Nanobody variants against a pyridoxamine 5'-phosphate oxidase domain protein

The target is a pyridoxamine 5'-phosphate oxidase N-terminal domain-containing protein.

Target sequence: MLDPDVRRVLDGTSIAHLATALPDGSPHTVPLWIGTHGDQIVFLTGPGSRKARNLRRDPRLALSIAPADNPFEPVVVRGRVVEWLDGDAAWEIIDQLCTKYTGAPYPRDEERVVAVIEPERQTVGVG

Starting nanobody and first template, numbered sequentially along the chain: QVQLVESGGGLVQPGGSLRLSCAASGFTFSDYAMTWVRQAPGKGPEWIATINKKDNTQYADSTKGRFTISRDNAKNTLYLQMTSLKPEDTALYYCARYVIEGHDLPRFDYRGPGTQVTVSS

Predicted structure:
């Protein structure tokens, strides 16, 4: 179940920073677009991206979002990828994400998939 | 370097048709998805249509069935064929280049100055 304050930030247009583990256990982080799908968290990526390869090996992740309008109330989530979507189901979510951030759907130039994340810990605010 | 220049706008009566052109230079046109966006006075920008590198098209609901996006890669030109024009289609229309560079995050990195379309009796 997503905390309402966490959901509000995830549904907004702030950039999230995703942390994953490299094969040697070292941390890797990248900025990305983030959103919700039911009570789960979603992002899109190329299926061969570094973050996708990291998460297929070790599904554990962390997300950090510092909203531009209130950077002192960050959202931090720890969780794991529980599903990867492709095809029409993925593209519906991908277009919703792209429209939220850019106002336009995502061009169909390259293969993209959606990671579905189960949140395990959720934190709001500087703590 | 990158230039996009629109033309073909003007004054047209309701029910009329126009074809907009966007001449591209300074990049390999065929390697990019291209987009039409419009902005009416006092409103935010509204996405109209996108054509990707493989000529697949997507349209906004507000203009679907009335507007057709196309491209001619040999002429480095993007087109918007507009039919059944209505007063609410009055806006500045501009083309923009979509970029997806290794980060899965598309953006409009260049746009043209636009061409005015006015639909009025």
């Amino acid at each position: 179940m997503l905390d309402p304050d966490v959901r509000r930030v995830l549904d907004g247009t702030s950039i999230a920073h995703l942390a994953t583990a490299l094969p040697d256990g070292s941390p890797h982080t990248v900025p990305l677009w983030i959103g919700t799908h039911g009570d789960q968290i979603v992002f899109l990526t190329g299926p061969g991206s570094r973050k996708a390869r990291n998460l297929r090996r070790d599904p554990r992740l962390a997300l950090s979002i510092a909203p531009a309008d209130n950077p002192f109330e960050p959202v931090v989530v720890r969780g794991r990828v529980v599903e990867w979507l492709d095809g029409d189901a993925a593209w519906e979510i991908i277009d919703q994400l792209c429209t939220k951030y850019t106002g336009a759907p995502y061009p169909r130039d390259e293969e993209r998939v959606v990671a579905v994340i189960e949140p395990e810990r959720q934190t709001v605010g500087v703590g | 370097q990158v230039q996009l220049v629109e033309s073909g706008g003007g004054l047209v009566q309701p029910g009329g048709s126009l074809r907009l052109s966007c001449a591209a230079s300074g990049f390999t046109f065929s390697d990019y998805a291209m987009t039409w966006v419009r902005q009416a006075p006092g409103k935010g920008p509204e996405w109209i249509a996108t054509i990707n590198k493989k000529d697949n098209t997507q349209y906004a609901d507000s203009t679907k069935g009335r507007f057709t996006i196309s491209r001619d890669n040999a002429k480095n030109t993007l087109y918007l064929q507009m039919t059944s024009l209505k007063p609410e289609d009055t806006a500045l229309y501009y083309c923009a280049r979509y970029v997806i560079e290794g980060h899965d995050l598309p953006r409009f990195d260049y746009r043209g100055p636009g061409t005015q379309v006015t639909v009025s009796s």

All structures and outcomes here come from computational prediction, and none is measured in an assay.

The first mutant changes Leu105 to Val and Phe108 to Ala in the binder's CDR3, and it ranks lower than the template. Leu105 originally lies against target Leu32 and Trp33, while Phe108 only grazes target Thr102 and Ala104. The mutant cannot be placed reliably on the target. Lost hydrophobic surface is a plausible cause, but the two replacements cannot be judged separately.

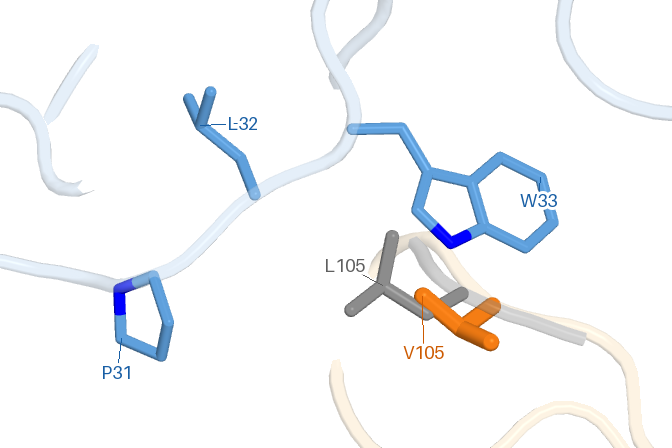
Binder Leu105 to Val near target Pro31, Leu32 and Trp33, with the old side chain gray, the new one orange and target residues blue. Each close-up shows one of several predicted models, with close polar atoms joined by dashes; the text counts only contacts that most of the models share.

Changing CDR3 Tyr98 to Met is predicted to be deleterious. The tyrosine hydrogen bonds to target Thr102 and the Pro105 backbone, and rests against Pro107. Methionine has neither the hydroxyl nor the ring, which may be why no dependable binding mode emerges.

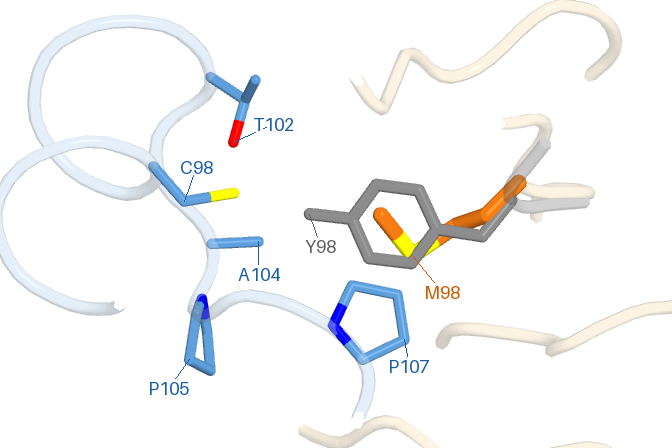
Binder Tyr98 to Met, with target Thr102, Pro105 and Pro107.

Asp104 to Met, also in CDR3, ranks about level with the template and is not kept. The aspartate forms salt bridges with target Lys51 and Arg112 and hydrogen bonds to Thr45 and the Gly46 backbone, whereas methionine finds no lasting partner. The contacts do not explain why losing this network costs so little.

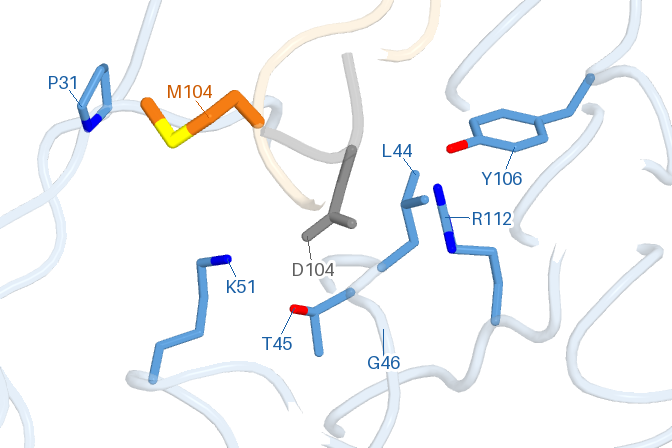
Binder Asp104 to Met, with target Thr45, Gly46, Lys51 and Arg112.

With CDR3 Pro106 to Leu, predicted affinity increases greatly, and this mutant becomes the template. Leucine keeps proline's contacts with target Trp33 and Tyr106 and also reaches Thr102, while binder Ile100 loses touch with target Tyr106. The gain could reflect fuller packing against the aromatic rings or release of proline's constraint on the loop.

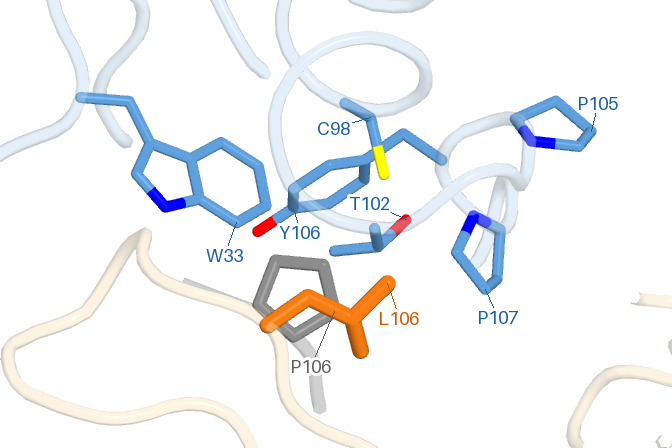
Binder Pro106 to Leu, with target Trp33, Thr102 and Tyr106.

Next door, Leu105 to Asp is disfavored by the calculation. In this template the leucine covers target Pro31, Leu32 and Trp33. Aspartate adds a hydrogen bond to the Trp33 backbone but no longer meets Pro31, and the bond probably does not repay the cost of putting a charge on a nonpolar patch.

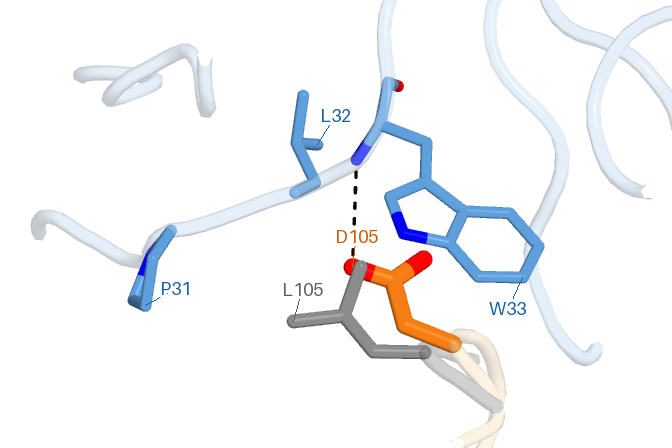
Binder Leu105 to Asp, with target Pro31, Leu32 and Trp33.

The CDR3 replacement Leu106 to Gly is predicted to be neutral, and leucine stays. Glycine only brushes target Trp33 and Thr102. Target Tyr106 loses its hydrogen bond to the binder's Asp104 backbone but gains contacts with binder Gln58 and Ile100. Since a residue without a side chain does about as well as leucine, the earlier gain probably owes more to removing proline than to added packing.

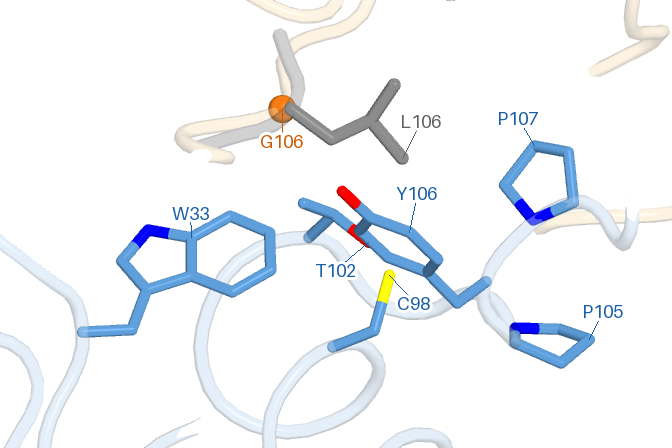
Binder Leu106 to Gly, with target Trp33, Thr102 and Tyr106.

Combining Asp104 to Met with Leu105 to Pro in CDR3 is expected to hurt. Methionine gives up the aspartate's polar network and settles against target Ile15 and Pro31, while proline retains only Trp33 from the leucine's patch. Met104 alone is neutral in the starting design, so suspicion falls on the proline, although this mutant does not isolate it.

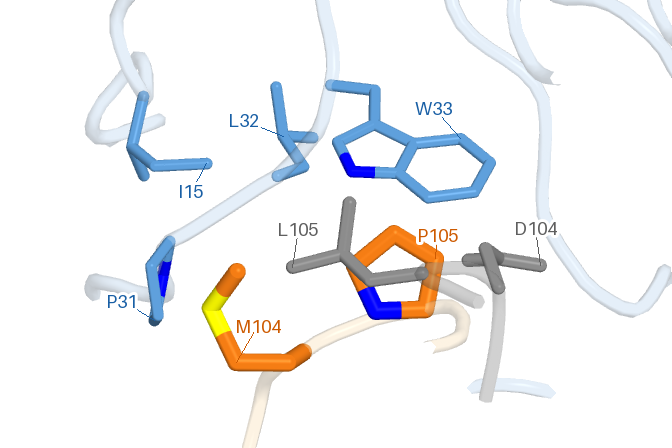
Binder Asp104 to Met and Leu105 to Pro, with the old binder laid onto the new pose, near target Ile15, Pro31, Leu32 and Trp33.

In CDR2, Asn52 to Glu leaves the ranking essentially unchanged and is not carried forward. Both residues hydrogen bond to the target's Arg108 backbone. Glutamate adds contact with target Pro107, but trades a hydrogen bond to Asp109 for a close approach of like charges. A new bond from the binder's Lys54 backbone to Asp109 may help offset that repulsion.

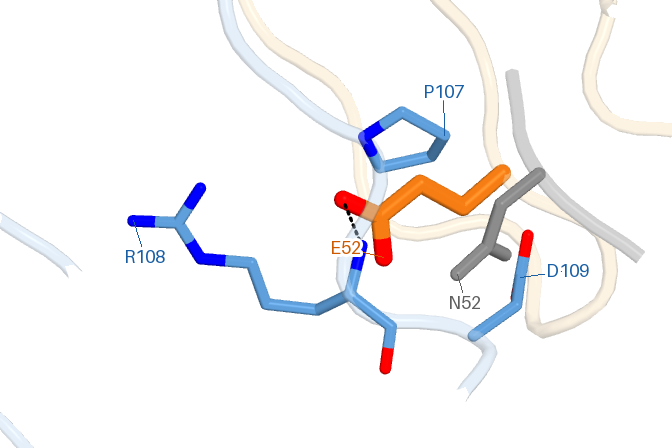
Binder Asn52 to Glu, with target Pro107, Arg108 and Asp109.

For the CDR3 pair Asp104 to Lys and Leu105 to Glu, predicted affinity decreases. Lysine loses the salt bridges and merely skims target Tyr106 and Arg112, and glutamate holds only Trp33, though binder His103 now meets target Pro31. A positive charge near a basic site and a negative one on a nonpolar patch are both plausible liabilities.

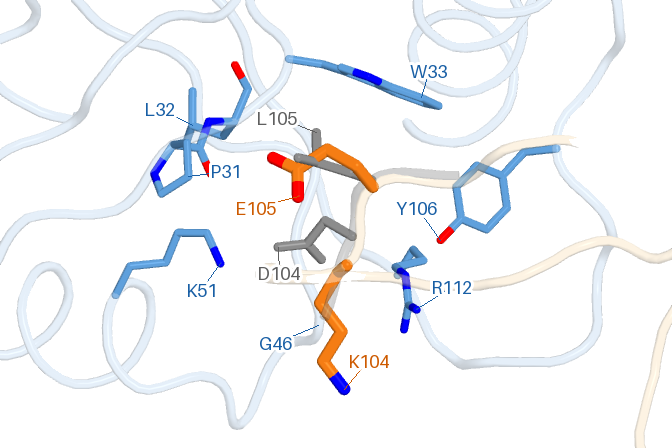
Binder Asp104 to Lys and Leu105 to Glu, with target Pro31, Trp33, Lys51, Tyr106 and Arg112.

A mutant carrying Asn52 to Ser in CDR2 and His103 to Asp in CDR3 ranks higher and becomes the template. Serine preserves the hydrogen bonds to target Asp109 and the Arg108 backbone, and binder Lys54 now bonds to and lies against Asp109. Asp103 keeps histidine's backbone bond to target Arg112 and adds a salt bridge with Lys51. A closer CDR2 fit, better charge pairing or both could be responsible.

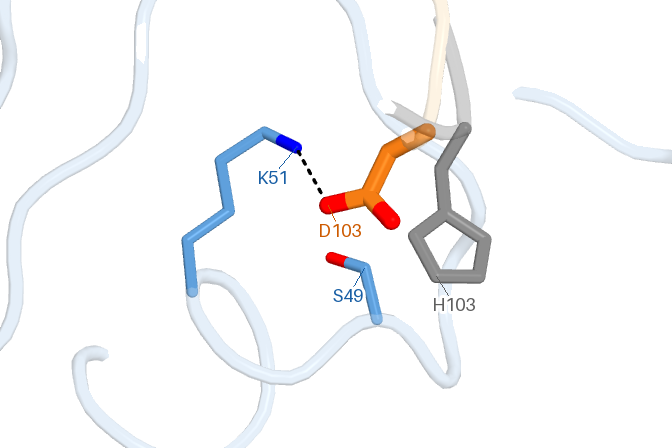
Binder His103 to Asp, with target Ser49 and Lys51.

Ala33 to Ile in CDR1 is disfavored by the calculation. Either side chain touches target Pro107, but with isoleucine, binder Ser52 loses its bond to the target's Arg108 backbone and binder Phe108 leaves target Ala104. The bulkier, branched residue may hold the surfaces apart.

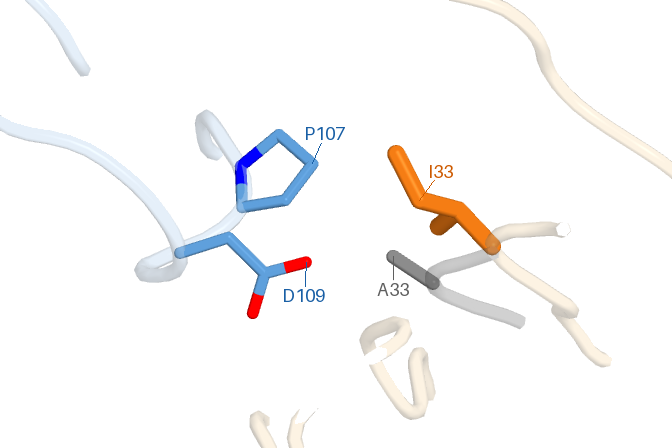
Binder Ala33 to Ile, with target Pro107 and Asp109.

Together, Ser52 to Asn in CDR2 and Phe108 to Tyr in CDR3 are predicted to be deleterious. Asparagine keeps serine's hydrogen bonds, but binder Lys54 loses its hold on target Asp109. Tyrosine exchanges phenylalanine's packing against target Thr102 and Ala104 for a bond to the Thr102 backbone. The result fits a benefit from serine, but the tyrosine could equally account for it.

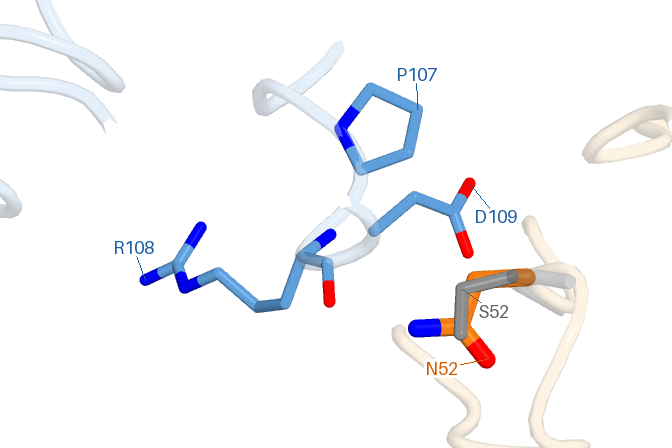
Binder Ser52 to Asn, with target Pro107, Arg108 and Asp109.

Thr50 to Leu in CDR2 makes little difference to predicted affinity, so the template stands. Threonine scarcely reaches target Pro107, whereas leucine sits against both Pro105 and Pro107. That extra packing may be cancelled by lost hydrogen bonds, from binder Gln58 to target Tyr106 and from binder Asp103 to target Arg112.

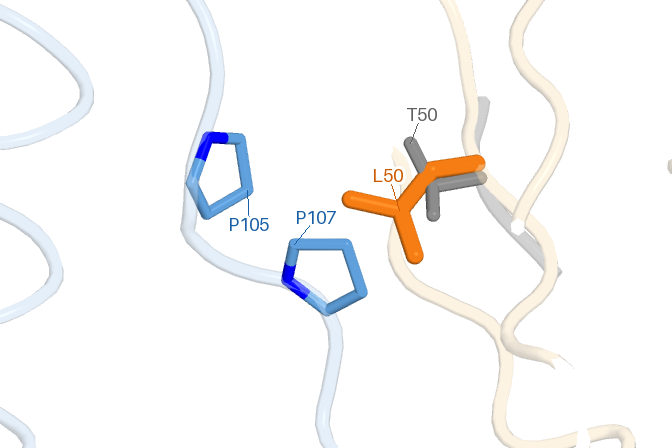
Binder Thr50 to Leu, with target Pro105 and Pro107.

The CDR3 replacement Phe108 to Leu is favored by the calculation and enters the template. Leucine keeps contact with target Thr102 but not Ala104. Elsewhere, binder Thr50 and Ser52 close onto target Pro107 and binder Gln58 onto target Arg108, while the salt bridge from binder Lys53 to target Glu110 disappears. The smaller hydrophobic side chain may let CDR2 seat more snugly.

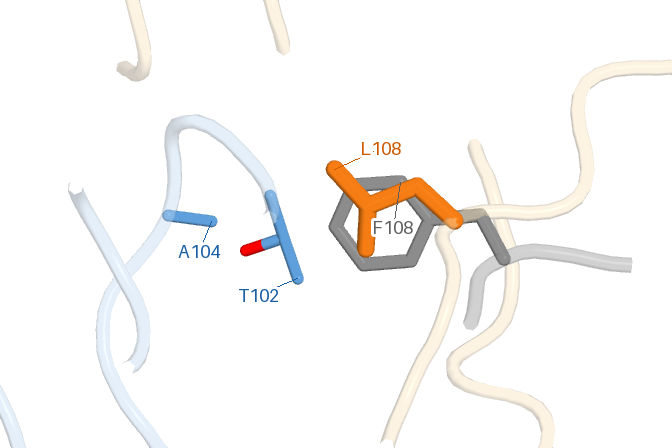
Binder Phe108 to Leu, with target Thr102 and Ala104.

Gln58 to Ile in CDR2 is expected neither to help nor to hurt, and glutamine remains. Isoleucine maintains the contacts with target Pro105 and Arg108 but cannot bond to the Tyr106 backbone, which suggests that this hydrogen bond adds little.

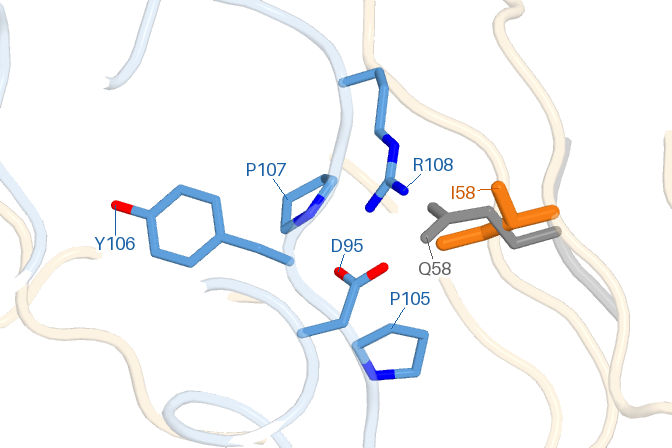
Binder Gln58 to Ile, with target Pro105, Tyr106 and Arg108.

Changing CDR2 Asn56 to Gly is predicted to be neutral and leaves the template as it is. Asparagine leans on target Arg108 and bonds to its backbone, while glycine makes no persistent contact. Binder Ser52 and Gln58 also shed contacts, but the salt bridge between binder Lys53 and target Glu110 returns, perhaps compensating.

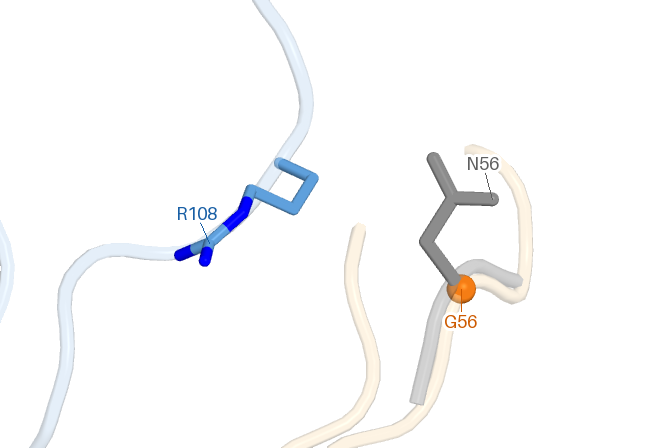
Binder Asn56 to Gly, with target Arg108.

At the same position, Asn56 to Asp ranks alongside the template and is not adopted. Aspartate stays against target Arg108 but loses the backbone hydrogen bond, and it forms no salt bridge despite the opposite charge. This position appears tolerant.

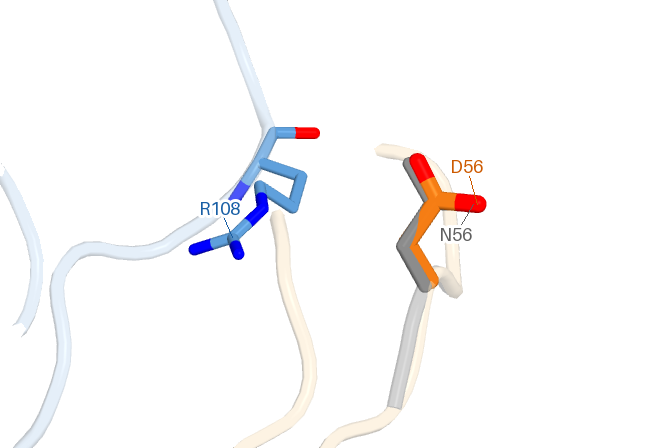
Binder Asn56 to Asp, with target Arg108.

The best design overall carries Asn52 to Ser, His103 to Asp, Pro106 to Leu and Phe108 to Leu. It ranks far higher than the start, and its interface is predicted with confidence.

Final sequence: QVQLVESGGGLVQPGGSLRLSCAASGFTFSDYAMTWVRQAPGKGPEWIATISKKDNTQYADSTKGRFTISRDNAKNTLYLQMTSLKPEDTALYYCARYVIEGDDLLRLDYRGPGTQVTVSS

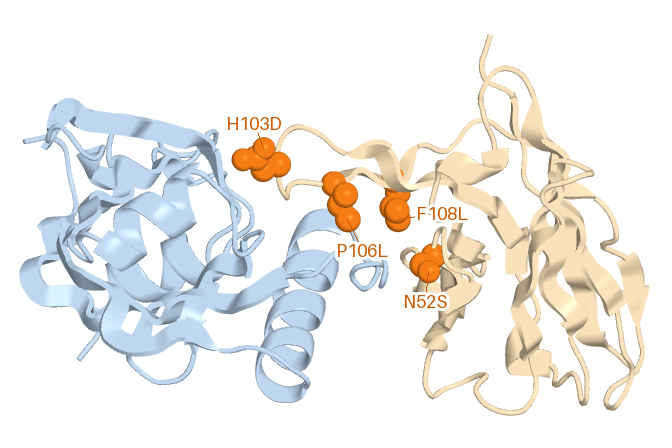
The whole final complex, with the target pale blue, the binder pale orange and side chains that differ from the start as orange spheres.

The predictions favor a binder that follows the target loop from Ala104 to Asp109, covers the nonpolar patch around Trp33 and offers acidic groups to Lys51 and Arg112. Along the loop, binder Trp47 and Tyr98 supply aromatic contacts, with tyrosine preferred over methionine at 98 and alanine over the bulkier isoleucine at 33. On the patch, binder position 105 does best as leucine: every mutant altering it ranks lower, though only aspartate is tested alone. Position 106 accepts leucine or glycine, and at 108 leucine is preferred over phenylalanine.

A small polar Ser52 and an acidic Asp103 are favored as a pair. Binder Asp104 is richly connected yet tolerates methionine in the starting design, and positions 50, 56 and 58 are indifferent to the replacements tried. The calculations argue against charge at binder position 105, proline at 106, bulk at 33 and loss of the tyrosine at 98.